User: The target is an HMA domain-containing protein from Alicyclobacillaceae, and the binder is a nanobody.

Target: MSIANILIRKAAADEVRSVSTALNALSGVERAVVDLSTNRISVEFEDDVVNLNQLRKTVQAHGIDVLSEWKEPF

Starting design: QLQLVESGGGLVQAGGSMRLSCAASGFSDIVFMGWHRQAPGKQRELVAKIRSTSTEYDDSVKGRFTISRDNTKNTVYLQMNSLKVEDTAVYYCAALVRSSTRFEIYWGQGTQVTVSS

In silico complex, binder last:
């Protein structure tokens, strides 16, 4: 289990809700949370089921620009 | 008040054993607890982490180190056996904490472990 952080451009609440639903539906994702004050999506995920690239692509598929992504060093 | 308090470090001969402890207080939603280490001139690296009863280890310590948790005291331990000079580092307790909007890592102040040949 790892934590991914995905920094996004400012997005509308309905866009954020849509991408949050999609992320939480992925196999290997335990929890996705969104901090609109910092434009950050954080995802708790199982590394051997889903990877950082798949998380980023899911966000991008909902029309949201990804500025960067990284894993917590845990 | 949020605190991670490490104890148990010191000097030990190669082949010896040492037990580190970390008591967590004030945290409401800890996802992981674990141990990282930083050797001189190197970056801090994960050694072991625990979530409930699930554990994960760096390959360099598998079979020698054991992480465990005391559910009644919110305390984690690192049992270090068959210690090598290469295990010399500052060992940091860490807690990954979840909120409704983000995850955060909290760090202890570190405890020195020195393995002499």
């Amino acid at each position: 289990m790892s934590i991914a952080n995905i920094l996004i451009r400012k997005a509308a609440a309905d866009e954020v809700r849509s991408v949050s639903t999609a992320l939480n539906a992925l196999s290997g994702v335990e929890r996705a949370v969104v901090d609109l004050s910092t434009n950050r999506i954080s995802v708790e995920f199982e590394d051997d089921v889903v990877n950082l690239n798949q998380l980023r692509k899911t966000v991008q598929a909902h029309g949201i620009d990804v500025l960067s992504e990284w894993k917590e060093p845990f | 008040q949020l605190q991670l308090v490490e104890s148990g470090g010191g000097l030990v001969q190669a082949g010896g054993s040492m037990r580190l402890s970390c008591a967590a207080s004030g945290f409401s939603d800890i996802v992981f607890m674990g141990w990282h280490r930083q050797a001189p001139g190197k970056q801090r690296e994960l050694v072991a982490k625990i979530r409930s009863t699930s554990t994960e280890y760096d390959d360099s310590v598998k079979g020698r180190f054991t992480i465990s948790r005391d559910n009644t005291k919110n305390t984690v331990y690192l049992q270090m056996n068959s210690l090598k000079v290469e295990d010399t580092a500052v060992y940091y307790c860490a807690a990954l904490v979840r909120s409704s909007t983000r995850f955060e890592i909290y760090w202890g102040q570190g405890t020195q472990v020195t393995v002499s040949s």

How does this design sit?

Expert: Every structure and outcome here is computed, with no lab measurement behind it. Numbering runs sequentially along each chain, not by an antibody scheme.

The binder surrounds the target's last residue, F74, with F32 from CDR1, framework H36, K49 from CDR2, and A94, L96 and I105 from CDR3. Binder F103 lies across the target's strands, while binder R51 and R98 form salt bridges with target E44.

User: In CDR1, M33 only grazes target F74. What does M33D do?

Expert: The design is predicted to bind much more weakly than the start, and no reliable pose emerges. So slight a contact hardly explains that, but a charge here may disturb the binder's own packing.

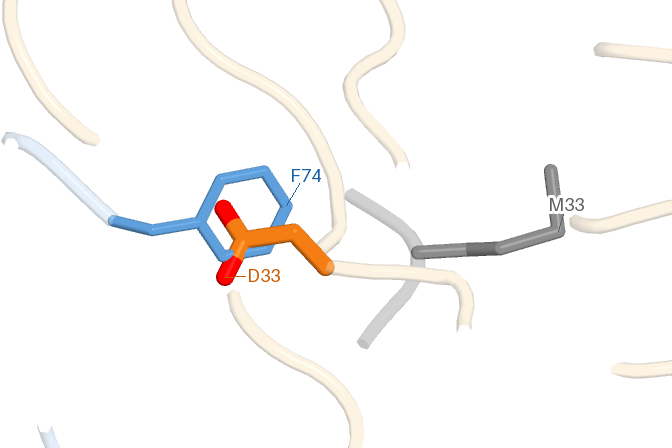
Binder M33D near target F74, overlaid on the earlier pose, with the old side chain gray, the new one orange and the target blue. Each close-up shows one of several predicted models, with close polar atoms joined by dashes; some don't hold up in repeat predictions, and the text doesn't count them.

User: Its neighbor G34 also just brushes target F74. What about G34N?

Expert: Computed binding goes down sharply, and the binder cannot be placed with confidence. Glycine may leave space that a side chain would crowd.

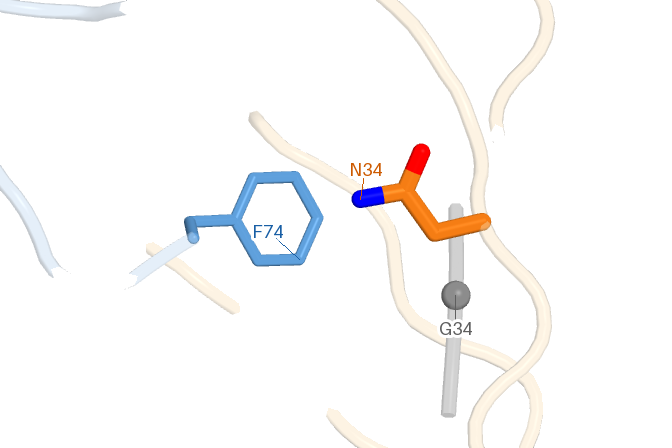
Binder G34N beside target F74.

User: Suppose M33, at the fringe of target F74, takes a ring with M33F?

Expert: Predicted binding is about the same, so the start remains the current lead. The ring still hardly meets target F74. Binder E56 gains a hydrogen bond to the backbone of target M1, while binder F103 loses contact with target E44. Position 33 seems to need hydrophobic character more than a particular shape.

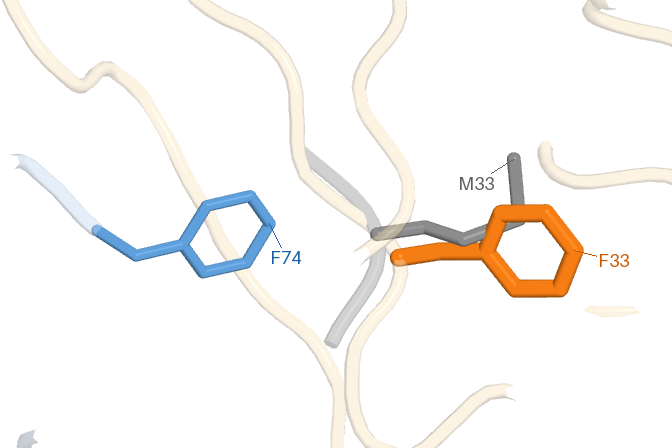
Binder M33F beside target F74.

User: Also in CDR1, F32 rests against target M1 and F74. How does F32A fare?

Expert: It is predicted to bind much more tightly and becomes the current lead. Alanine keeps only the contact with target F74. However, binder R51 gains a salt bridge to target E46, binder E56 bonds to the backbone of target M1, and binder F103 reaches target R31. Removing the ring probably lets the surrounding loops settle closer.

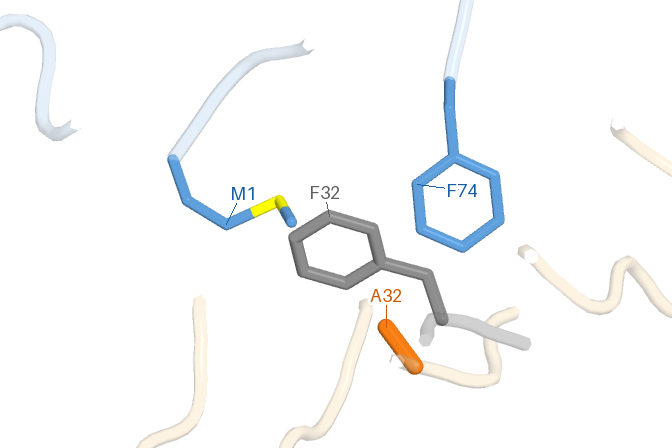
Binder F32A with target M1 and F74.

User: Now A32 touches target F74, E56 in CDR2 bonds to target M1, and F103 covers target I3, R31, V33, S42 and E44. What about A32V, E56F and F103E together?

Expert: They are expected to hurt badly, leaving no dependable pose. Glutamate at 103 would face hydrophobic residues and the like charge of target E44, a plausible cause, though the three substitutions cannot be separated.

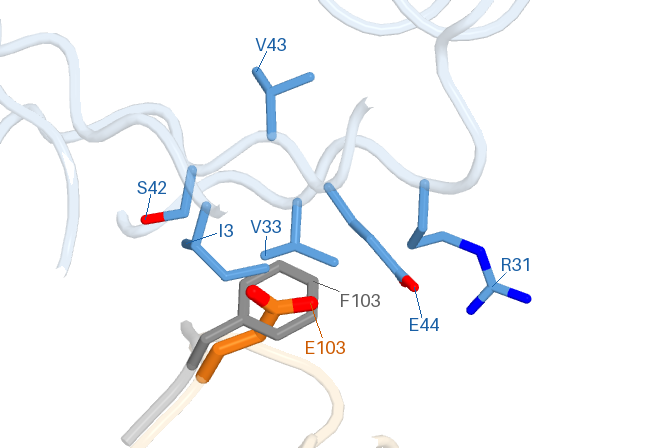
Binder F103E overlaid on the earlier pose, with target I3, R31, V33, S42, V43 and E44.

User: In CDR3, R98 lies against the similarly charged target R31, S100 skims target V33 and V34, and F103 spans the strands. What do R98L, S100A and F103Y do?

Expert: They are predicted to strengthen binding, and all three join F32A in the current lead. Binder L98 still touches target R31, while A100 makes no lasting contact. Y103 rests on target I3 and S42 and hydrogen bonds to target R31 and E44. Relief of charge repulsion and the new hydroxyl could both contribute.

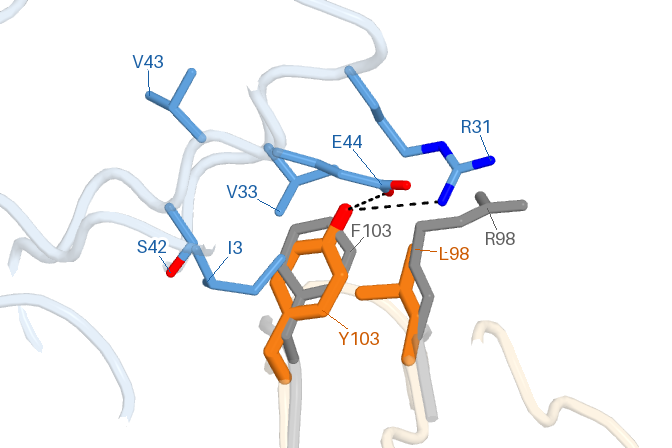
Binder F103Y and R98L with target I3, R31, V33, S42, V43 and E44.

User: Y103 has those hydrogen bonds, and R51 in CDR2 touches target M1 and pairs with target E44 and E46. What happens with R51Q and Y103I?

Expert: Computed binding falls steeply. Binder Q51 scarcely reaches target M1 and E44. I103 covers the strands and makes a backbone hydrogen bond to target S42, but the tyrosine's bonds are gone, as are those from binder K49 and E56 to target M1. Losing the salt bridges, the ring or both may be responsible.

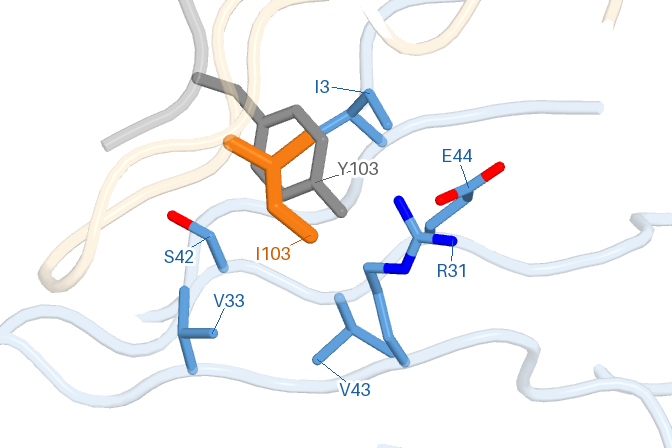
Binder Y103I with target I3, R31, V33, S42, V43 and E44.

User: I105 in CDR3 lies along target E72, P73 and F74. And I105H?

Expert: That design is predicted to bind far more weakly. Histidine hydrogen bonds to target E72 and the P73 backbone, and other polar contacts appear elsewhere. Yet binder H36 stops packing against target F74, and binder K49 and E56 release the backbone of target M1. The new bonds apparently cannot replace a good hydrophobic fit.

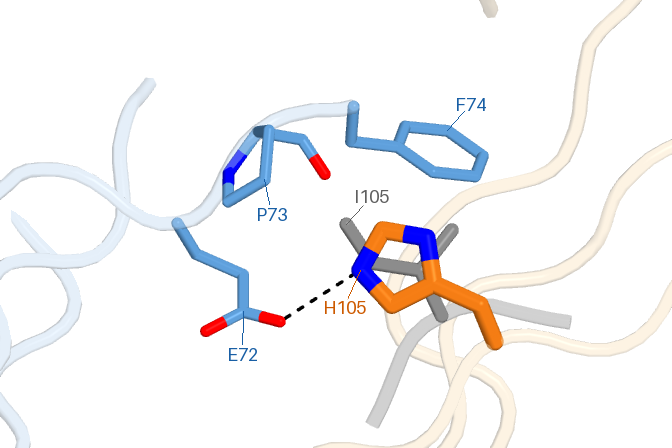
Binder I105H with target E72, P73 and F74.

User: What about Y103M alone, given that the tyrosine touches target I3 and S42 and bonds to target R31 and E44?

Expert: It is predicted to weaken binding greatly. Methionine spreads over target R31, V33, S42, V43 and E44 without either hydrogen bond, and binder R51 loses target M1 and E46. A rigid aromatic ring may organize this surface better than a flexible chain.

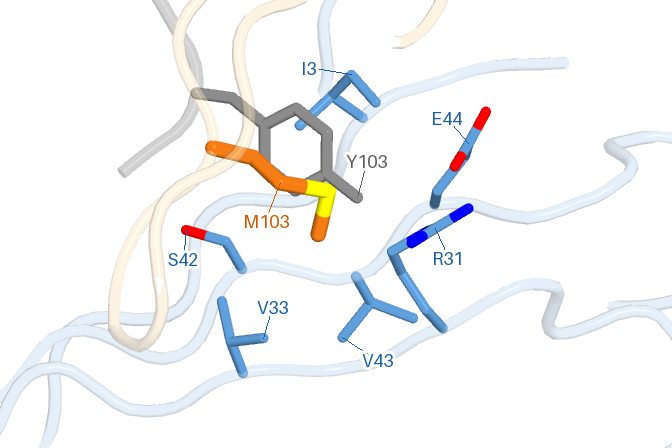
Binder Y103M with target I3, R31, V33, S42, V43 and E44.

User: A95 in CDR3 makes only glancing contact with target F74. Does A95V matter?

Expert: Computed binding is essentially unchanged, and the current lead keeps alanine. Valine stays just as marginal, which may be why it is tolerated. Binder T101 picks up target V33, while binder Y103 loses its bond to target R31.

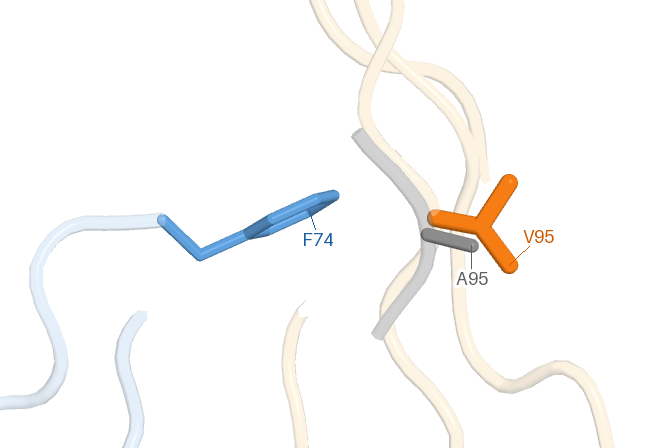
Binder A95V beside target F74.

User: G34 still hardly meets target F74. What does G34I do?

Expert: It is expected to hurt severely. Isoleucine does press against target F74, but binder A32 and A94 lose their contacts with that residue. The added bulk probably pushes the ring out of its seat.

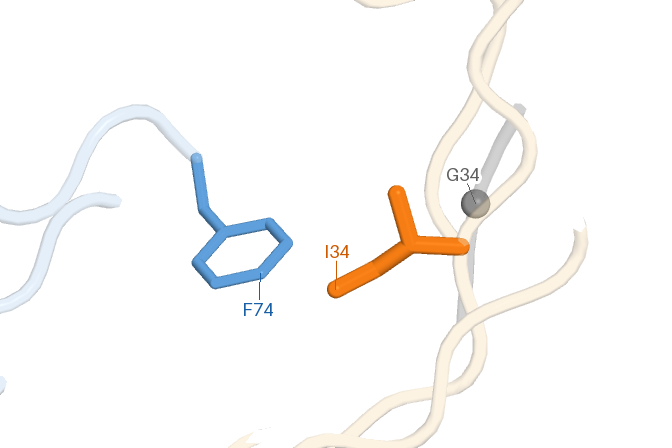
Binder G34I beside target F74.

User: V31 in CDR1 brushes target M1, R31 and E44. K49 bonds to the backbones of target M1 and F74, and both K49 and A94 lie against that F74. What about V31A, K49W and A94N?

Expert: Predicted binding drops a long way, with no trustworthy pose. Tryptophan removes the lysine's amino group and asparagine puts a polar group beside the target's ring. Either could be costly, but no single substitution can be blamed.

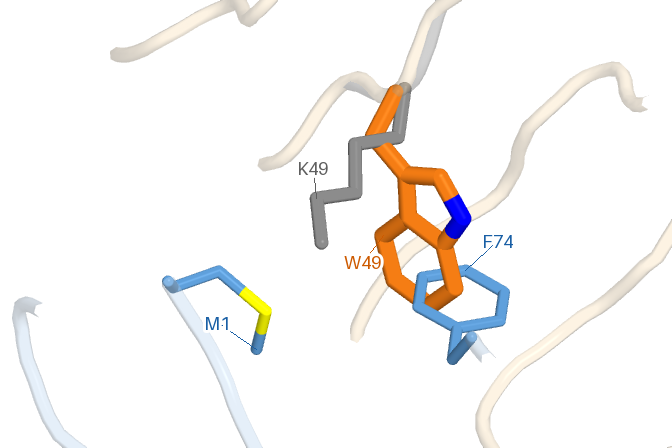
Binder K49W overlaid on the earlier pose, with target M1 and F74.

User: A32 contacts target F74, and T101 in CDR3 sits on target V34 and D35. How do A32L and T101S fare?

Expert: The pair is predicted to bind much more weakly. Leucine still touches target F74, which now also meets binder L46, and serine contacts target V33 and D35. Renewed crowding at 32 would fit the F32A result, although the serine may contribute.

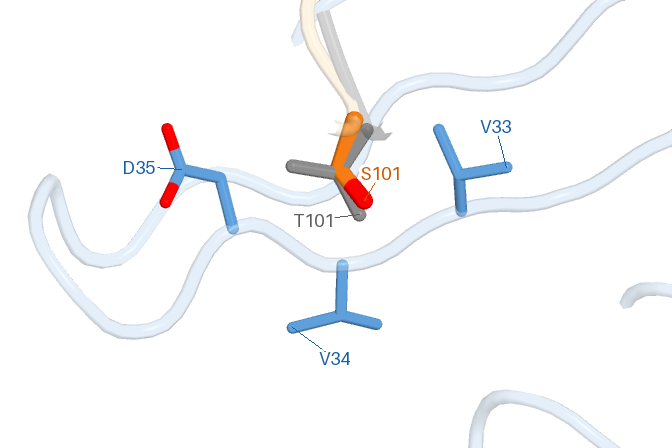
Binder T101S with target V33, V34 and D35.

User: With G34 at the edge of target F74 and T101 on target V34 and D35, what do G34N and T101E give?

Expert: Computed binding goes far down. Binder N34 meets target F74, while binder H36 loses its packing there and binder I105 loses target P73. E101 only skims target V33, V34 and D35. Repulsion from that aspartate is possible, but G34N was damaging alone in the starting design and might suffice.

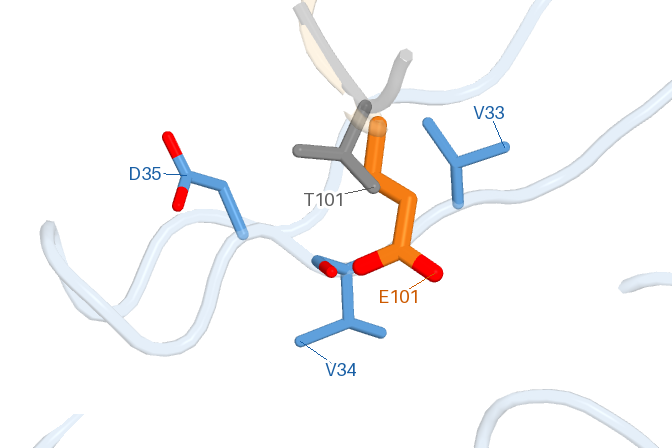
Binder T101E with target V33, V34 and D35.

User: A32 rests only against target F74. What about A32Y?

Expert: It is predicted to weaken binding by a wide margin. Tyrosine reaches target M1 and F74, as the original phenylalanine did, but binder R51 loses target M1 and E46 and ends up near the positive target R31. This supports the idea that bulk at 32 costs its neighbors better contacts.

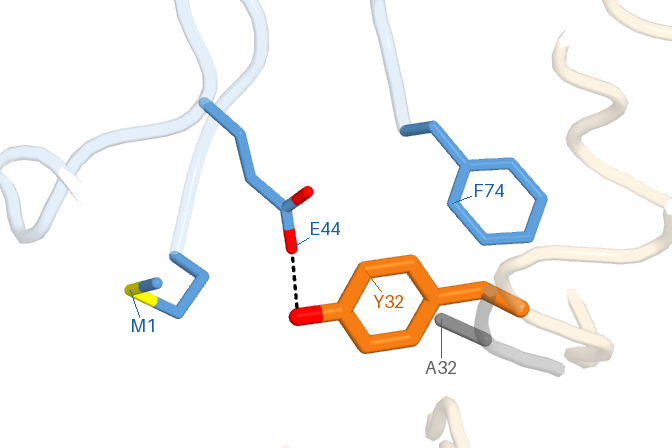
Binder A32Y with target M1, E44 and F74.

User: In CDR2, S54 has no stable contact and E56 bonds to the backbone of target M1. What do S54R and E56Y do?

Expert: They are expected to help, and both enter the current lead. Binder R54 forms a salt bridge with target E46, while Y56 lies against target M1 and E46 and hydrogen bonds to the latter. Binder R51 adds target E30, and binder Y103 gains packing on target E44 but loses its bond to target R31. A more positive loop likely suits this acidic patch, though neither substitution is isolated.

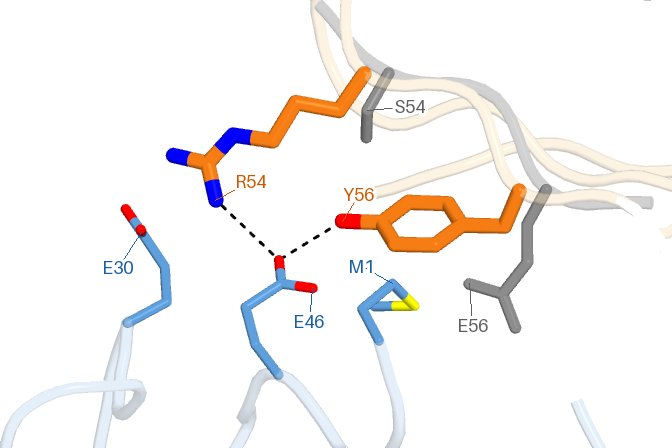
Binder E56Y and S54R with target M1, E30 and E46.

User: K49 touches target M1 and F74 and bonds to both backbones, while I105 lies on target P73 and F74. What about K49I with I105Y?

Expert: The design is predicted to bind far more weakly, and its placement is uncertain. Isoleucine cannot supply the lysine's hydrogen bonds, and tyrosine may be too large at 105, but their shares are unknown.

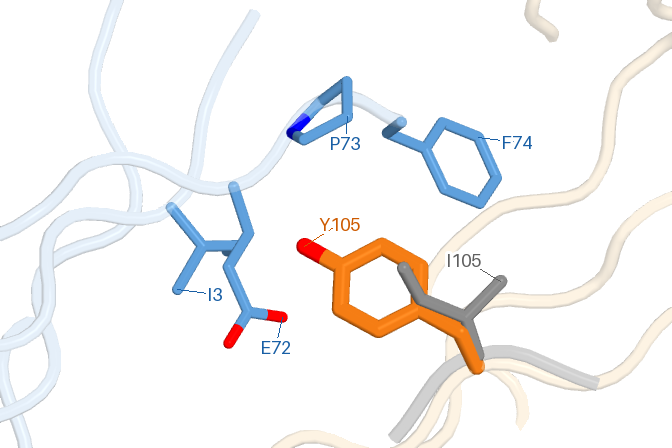
Binder I105Y with target I3, E72, P73 and F74.

User: Which design comes out best overall?

Expert: The one carrying F32A, S54R, E56Y, R98L, S100A and F103Y. It is predicted to bind much more tightly than the start, with a confidently modelled interface.

Final design: QLQLVESGGGLVQAGGSMRLSCAASGFSDIVAMGWHRQAPGKQRELVAKIRSTRTYYDDSVKGRFTISRDNTKNTVYLQMNSLKVEDTAVYYCAALVLSATRYEIYWGQGTQVTVSS

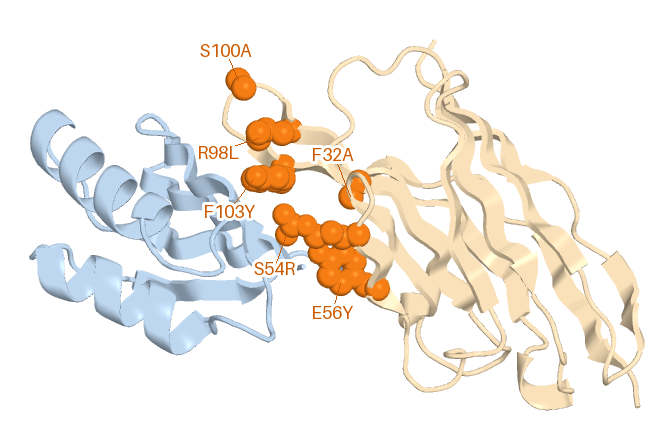
The whole final complex, with the target pale blue, the binder pale orange and side chains that differ from the start as orange spheres.

User: What does this target want from a binder?

Expert: The predictions favor an uncrowded pocket for target F74, lined by binder A32, H36, A94, L96 and a hydrophobic I105, with glycine at 34 and K49 bonding to both ends of the target chain. Across the strands, they favor an aromatic residue at binder 103, where tyrosine can bond to target E44. The acidic target E44 and E46 suit binder R51, R54 and Y56, and target R31 suits a neutral L98, although the evidence for these residues and for K49 comes from combined substitutions.

Binder position 33 tolerates phenylalanine and 95 tolerates valine, without predicted gain. The predictions argue against bulk at binder 32 or 34, aspartate at 33, histidine at 105 and removing the ring at 103. A new contact is worth little if it displaces those around it.